Changes to a minibinder against a DRTGG domain-containing protein

A methionine near the end of a target helix sits at the heart of this site, with acidic neighbours and a short hydrophobic stretch nearby. The target is a DRTGG domain-containing protein from Bacillota, possibly just one domain of it, and the binder is an 83-residue helical miniprotein. All structures and binding outcomes here are computed predictions, not laboratory measurements.

Target sequence: MTLREIQSCLEAQVCCCEDSLDRKVCSGCGADLMSDVLAFVKDDTLLLSGMNNTHVVRTAEMLDVPCIVMVRGKVPHEDVLEMAREAGVVIMYTQLSMFTACGILYEKGLRGCAPAESGGSHG

Starting binder: SSRVRRKSLLMVKLVADLVGAPPEPLLREVERMSEDELRRMAAHPEEGAEIVMRGFAKLVPISPALFEEVKFITTLAYKRIAQ

Backbone model:
Amino acid sequence: MTLREIQSCLEAQVCCCEDSLDRKVCSGCGADLMSDVLAFVKDDTLLLSGMNNTHVVRTAEMLDVPCIVMVRGKVPHEDVLEMAREAGVVIMYTQLSMFTACGILYEKGLRGCAPAESGGSHG
Amino acid sequence: SSRVRRKSLLMVKLVADLVGAPPEPLLREVERMSEDELRRMAAHPEEGAEIVMRGFAKLVPISPALFEEVKFITTLAYKRIAQ
């Protein structure tokens, strides 16, 4: 799925890096804990989160996550947007809850990834 | 810079933010390390995380509970750097 398709499915508002909406994601992960993000999120994973802080952007940058979807109408704070622009991370927000947003994307064929340990840490 | 160096620098910045410390002293240490040293540190993520946490503990007070929580996060980050 492209980020443009995700925006459409979730009726999301793009807040930065709008020139990158043709990027694709291969999986999705909903997480509200930094440890869960680090454990489950892979390259080219869409991150759905209720976290509205610079830590989530820093983590996404480290993991090569192309996009963060903020759920429950959480408009990203300005410092979050500044960091996301520097990192090249797309941020969008949706009024949908985590469960509903994940459910819509799952119906469109997006799947969760195996734990990052299974995806590459064995090597 | 290399992938391992780039991600190590990003991890240091993240950990500094989590404990409320200046990142620069540890950023300078990462920049001085060879790529082989950085890879070895990431290959032993629990030891690497302990070294990072002790480095920040010299700069700011870190409660035992916060130390263990952020050390766990740092260990997970090193596992991703090692990939």

That methionine is the target's Met62, and two binder helices reach it. Helix 1 runs along the target from His55 to Asp64, with the binder's Lys7 and Leu10 against Met62. Helix 5 covers the target's Met34, Ser35 and Leu38, and its Arg80 hydrogen-bonds to the target backbone. Each candidate is built on and compared with the reference, the best design so far, which is initially the starting binder.

Candidate 1. L10G, in helix 1, is predicted to be harmful. Leucine rests against the target's Glu61 and Met62, whereas glycine only grazes Met62. The binder's Asp17 gains hydrogen bonds to the target's Thr54 and His55, but these apparently cannot make up for the missing side chain. Glycine also tends to destabilize helices.

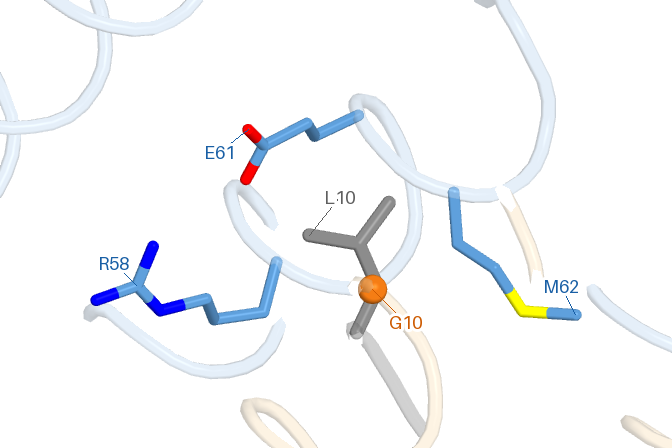
L10G beside the target's Arg58, Glu61 and Met62, with the old side chain gray, the new one orange and target residues blue. The close-ups each come from a single predicted structure, whose polar contacts are dashed; some don't hold up in repeat predictions, and the text doesn't count them.

Candidate 2. L10R is predicted to be harmless, with no clear gain, so the reference stays. Arginine keeps leucine's packing and adds a salt bridge to the target's Asp64 and a hydrogen bond to the Glu61 backbone. The binder's Lys13 and Asp17 gain polar contacts too, while its Leu14 leaves the target's His55 and its Phe72 leaves Ser35. These gains and losses may cancel.

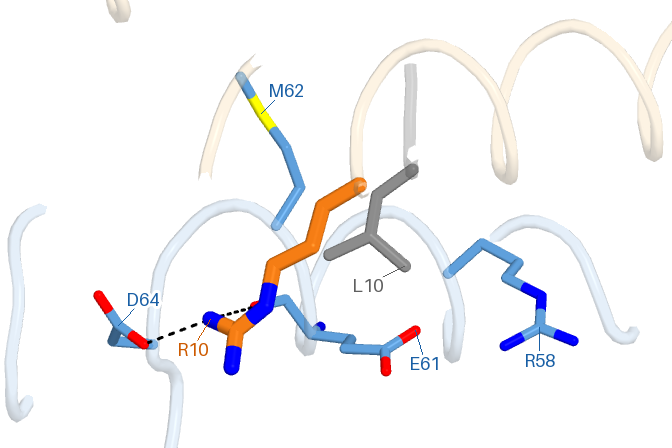
L10R with the target's Arg58, Glu61, Met62 and Asp64.

Candidate 3. Together, M11I in helix 1 and F72W in helix 5 are predicted to be harmful. Isoleucine sits against the target's Met62, which the original methionine only brushes, and tryptophan lies on the target's Ser35 as phenylalanine does. The contacts do not explain the setback, and it cannot be assigned to either change.

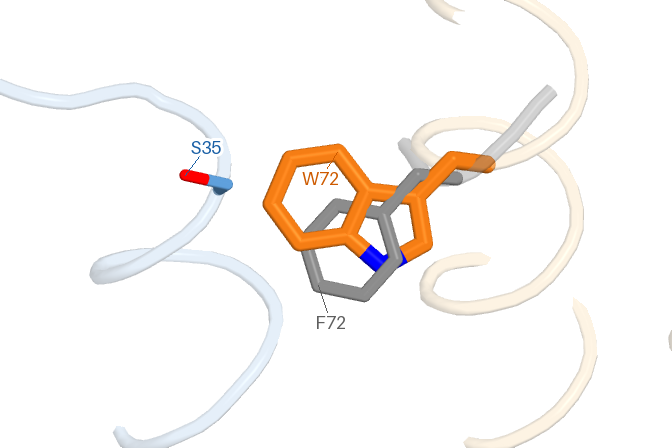
F72W with the target's Ser35.

Candidate 4. The prediction for K7A in helix 1 with F72S in helix 5 is a harmful one. Lys7 packs against the target's Met62, hydrogen-bonds to its backbone and forms a salt bridge with Asp64; alanine retains only a glancing touch on Met62. Serine gives up the contact with the target's Ser35. Either loss could matter, and a new contact between the binder's Ile81 and Met62 does not rescue the pair.

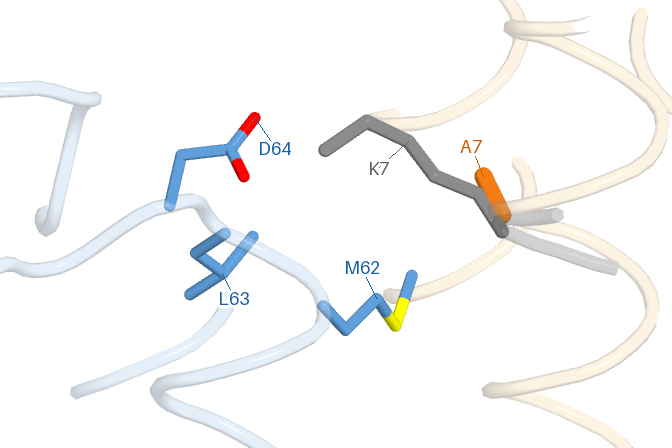
K7A with the target's Met62, Leu63 and Asp64.

Candidate 5. On its own, K7H is predicted to be harmful. Like alanine, histidine hardly reaches the target's Met62 and makes neither the backbone hydrogen bond nor the Asp64 salt bridge. Since histidine is shorter and mostly uncharged, this suggests that position 7 needs lysine's reach and positive tip.

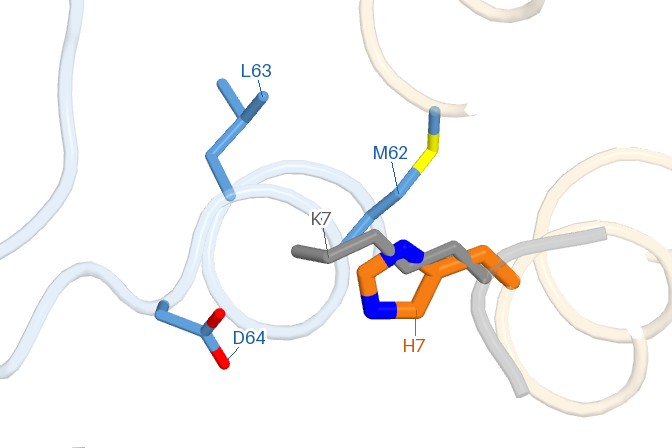
K7H with the target's Met62, Leu63 and Asp64.

Candidate 6. L10K is predicted to be helpful and becomes the reference. Lysine's hydrocarbon stem preserves the packing on the target's Glu61 and Met62, while its amine pairs with Asp64, a plausible source of the gain. The binder's Lys13 also pairs with Glu61, and its Asp17 bonds to the target's Thr54 and the His55 backbone. Arginine produces nearly the same contacts, so they do not reveal why lysine fares better.

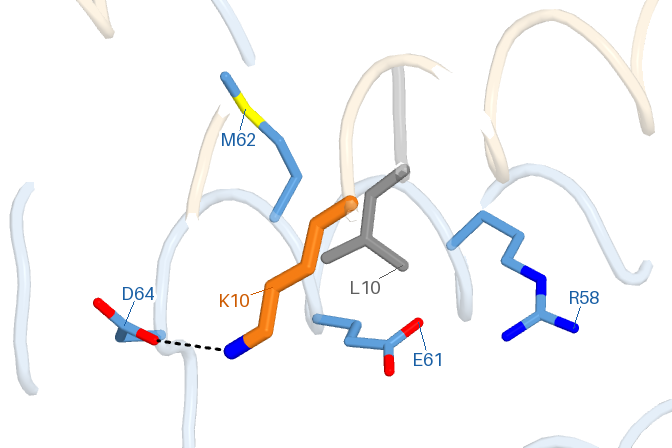
L10K with the target's Arg58, Glu61, Met62 and Asp64.

Candidate 7. R80F, near the end of helix 5, is predicted to be harmful. Arginine hydrogen-bonds to the backbone of the target's Leu38 and Val41 and lies against Leu38 and Leu63. Phenylalanine settles on Met62 and Leu63 but has no polar group. Losing the hydrogen bonds without any replacement is the likely cost.

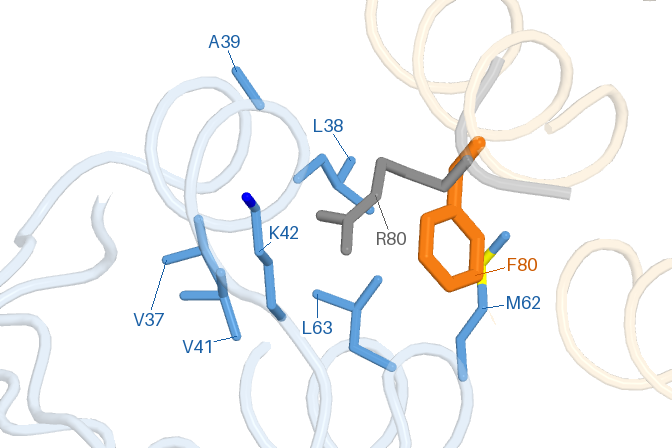
R80F with the target's Leu38, Val41, Met62, Leu63 and their neighbours.

Candidate 8. For K10E, the predicted effect is very harmful. Glutamate still lies on the target's Glu61 and Met62, but it loses the Asp64 salt bridge and brings a negative charge close to Glu61. Repulsion probably explains why this acidic patch accepts leucine, arginine and lysine so much more readily.

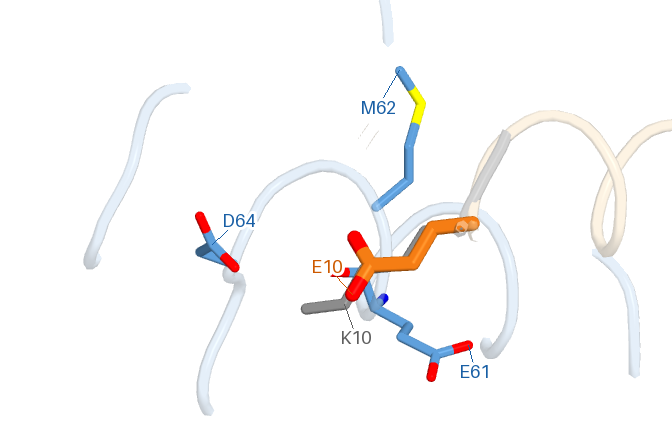
K10E with the target's Glu61, Met62 and Asp64.

Candidate 9. Combining I73L and R80Y, both in helix 5, is predicted to be helpful, and both enter the reference. Where isoleucine touches only the target's Ser35, leucine spans Met34, Ser35 and Leu38. Tyrosine gives up arginine's backbone bonds and packs as phenylalanine does, but its hydroxyl reaches the target's Asp43. The binder's Lys7 gains a salt bridge to Asp43 as well. Broader packing and new polar contacts could both contribute, and neither change can be credited alone.

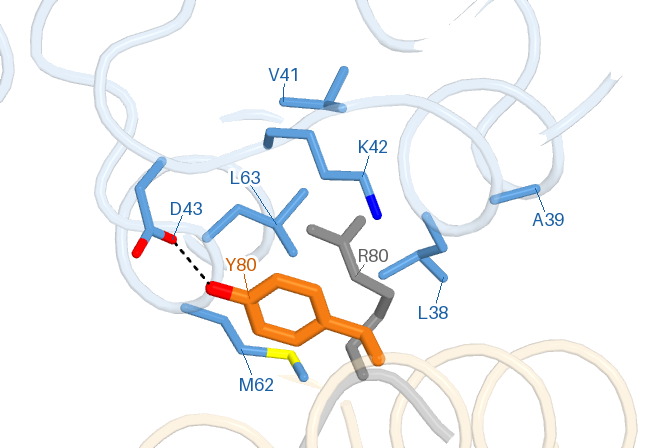
R80Y with the target's Leu38, Val41, Asp43, Met62, Leu63 and their neighbours.

Candidate 10. L14W in helix 1, paired with Y80L, is predicted to be severely harmful. Leu14 rests on the target's Arg58 and Thr59; tryptophan extends to Met34, Leu38 and Met62 and hydrogen-bonds to Thr59. However, the binder's Lys10 and Lys13 lose their contacts with the target's Glu61, suggesting that the bulky ring displaces helix 1. Leucine at 80 drops the Asp43 hydrogen bond and touches only Leu38. Either change may be responsible.

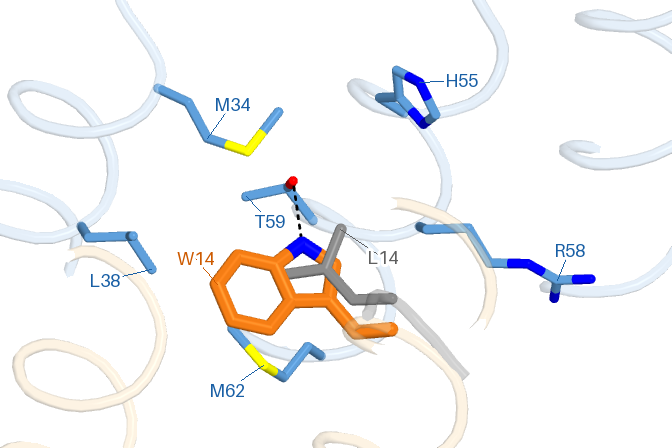
L14W with the target's Met34, Leu38, His55, Arg58, Thr59 and Met62.

Candidate 11. L18I in helix 1 and Y80Q are jointly predicted to be harmless, ranking about level with the reference, which stays. Isoleucine meets the target's His55 just as leucine does. Glutamine trades tyrosine's Asp43 bond and Met62 packing for hydrogen bonds to the Leu38 and Val41 backbone. Both changes could be neutral, or they could offset each other.

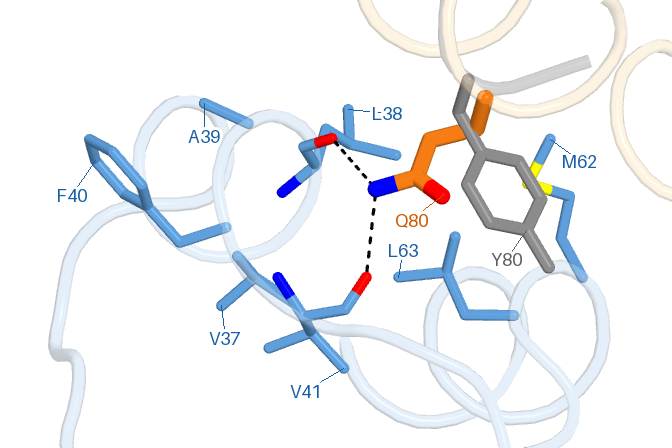
Y80Q with the target's Val37 through Val41, Met62 and Leu63.

Candidate 12. At the binder's C-terminus, Q83H is predicted to be harmless but brings no benefit, and is not kept. Glutamine hydrogen-bonds to the target's Lys42, while histidine finds no lasting partner. A bond from a flexible chain end probably contributes little.

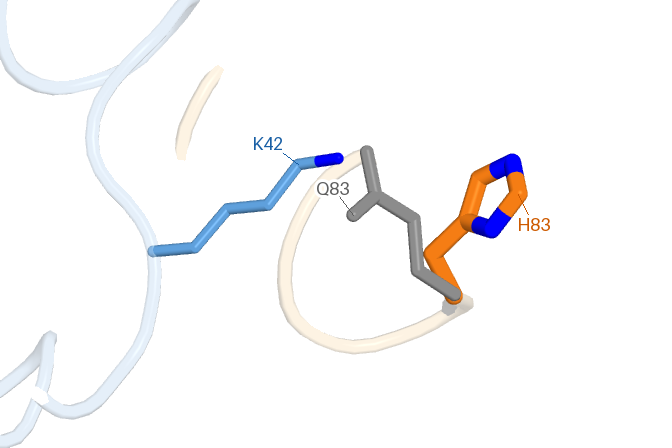
Q83H with the target's Lys42.

Candidate 13. Making K13Q in helix 1 alongside L76I in helix 5 is predicted to be very harmful. Lys13 lies against the target's Arg58 despite their like charges and pairs with Glu61; glutamine loses the pairing and scarcely meets Arg58. The binder's Lys10 switches from the target's Asp64 to Glu61, and its Asp17 loses the His55 backbone bond. Isoleucine keeps leucine's contacts with the target's Ser35 and Leu38 and adds Ala39. The disrupted polar network is a plausible cause, though isoleucine's branched shape could also be involved.

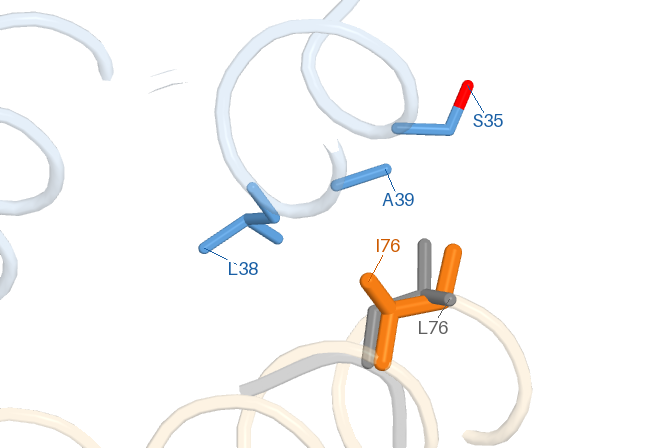
L76I with the target's Ser35, Leu38 and Ala39.

Candidate 14. L14H alone is predicted to be severely harmful. Leucine fits against the target's Arg58 and Thr59, but with histidine the complex cannot be modelled confidently, so there are no new contacts to interpret. Together with the tryptophan candidate, this hints that the position suits a compact aliphatic side chain better than a ring.

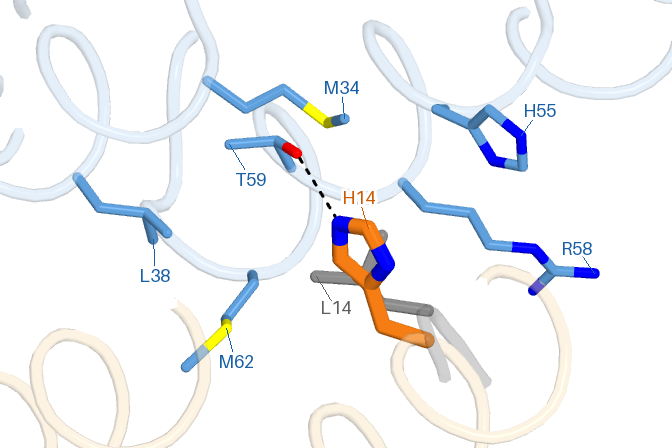
L14H with the target's Met34, Leu38, His55, Arg58, Thr59 and Met62.

Candidate 15. Y80Q by itself is predicted to be helpful and joins the reference. Glutamine releases the target's Asp43 and Met62, stays on Leu63, and restores the Leu38 and Val41 backbone bonds that arginine makes in the starting binder. Its amide appears to suit this backbone better than tyrosine suits Asp43. The result also suggests that L18I masks a gain in candidate 11.

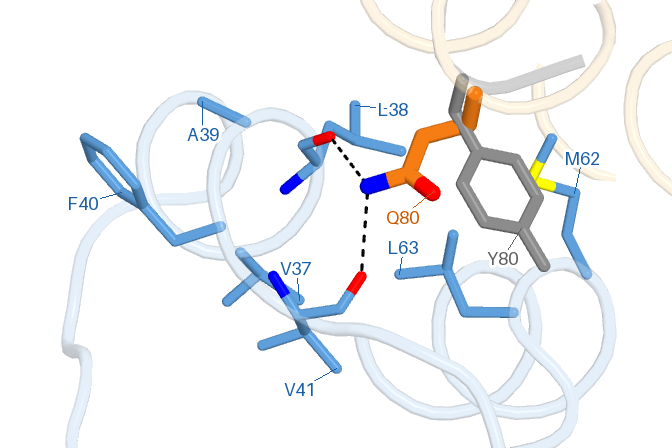
Y80Q with the target's Val37 through Val41, Met62 and Leu63.

Candidate 16. D17E in helix 1 with F72L in helix 5 is predicted to be harmful. Asp17 hydrogen-bonds to the target's Thr54 and His55, including the His55 backbone. The longer glutamate gains a salt bridge to Arg58 but loses that backbone bond, and the binder's Lys13 and Leu14 lose the target's Glu61 and Thr59, respectively. Leucine at 72 gives up an already faint contact with Ser35. The extra length at 17 may unsettle helix 1, though the changes are not separated.

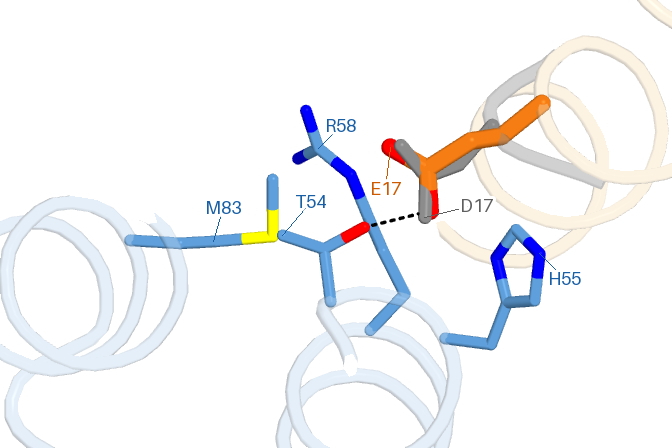
D17E with the target's Thr54, His55, Arg58 and Met83.

Candidate 17. The single change D17H is predicted to be harmful. Histidine keeps the bond to the target's Thr54 and leans on Thr54, His55 and Arg58, but the hydrogen bonds to His55 disappear. The binder's Lys13 also slips off Arg58. Aspartate's short carboxylate seems better placed to bond here than a ring.

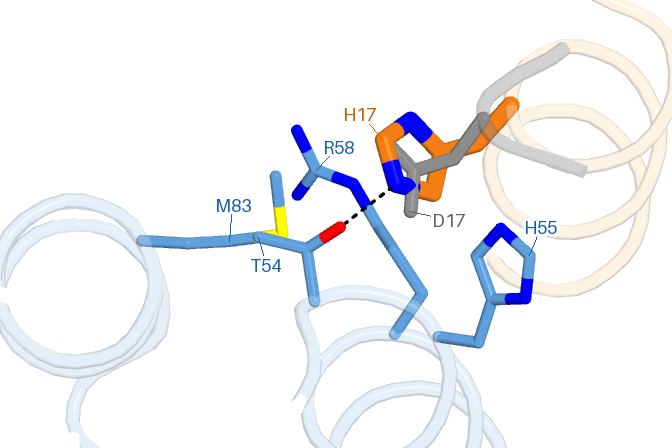
D17H with the target's Thr54, His55, Arg58 and Met83.

Candidate 18. When D17H comes with Q80K, the pair is predicted to be harmful. Histidine again forfeits the bonds to the target's His55. Lysine preserves glutamine's contacts and adds a bond to the target's Ala39 backbone, while the binder's Gln83 loses Lys42. Because D17H is unfavorable alone, this shows only that lysine does not rescue it.

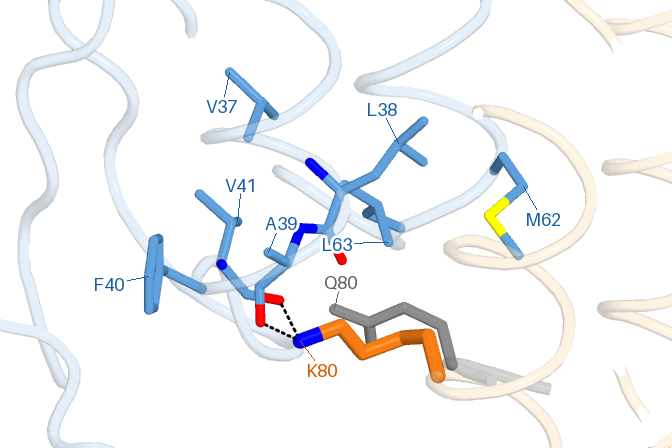
Q80K with the target's Val37 through Val41, Met62 and Leu63.

The best design overall is candidate 15, which differs from the start by L10K, I73L and R80Q. It is predicted to be a large improvement, and its interface is modelled with confidence.

Final binder: SSRVRRKSLKMVKLVADLVGAPPEPLLREVERMSEDELRRMAAHPEEGAEIVMRGFAKLVPISPALFEEVKFLTTLAYKQIAQ

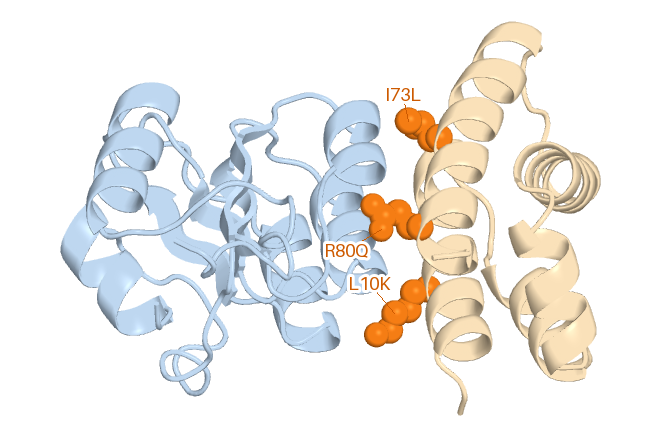
The whole final complex, with the target pale blue, the binder pale orange and the side chains that differ from the start as orange spheres.

On helix 1, the predictions favor long, positive side chains around the target's Met62: Lys7 reaching Asp43, Asp64 and the Met62 backbone, and Lys10 lying across Glu61 and Met62 to reach Asp64. Further along, they favor keeping a compact Leu14 against the target's Arg58 and Thr59, and a short, acidic Asp17 bonded to Thr54 and His55. Lys13, paired with Glu61, also looks worth retaining, although it is only changed as part of a pair.

On helix 5, the favored design places Leu73 and Leu76 on the target surface around Ser35 and Leu38, with neither leucine assessed in isolation. Position 80 does best with a polar side chain, and glutamine, bonded to the Leu38 and Val41 backbone, outperforms tyrosine. The hydrogen bond from the binder's Gln83 appears dispensable.

The predictions argue against a negative charge or glycine at 10, shorter side chains at 7, rings at 14 and 17, and a purely hydrophobic residue at 80. Extra packing is no guarantee of improvement here, especially when it comes at the expense of hydrogen bonds and salt bridges.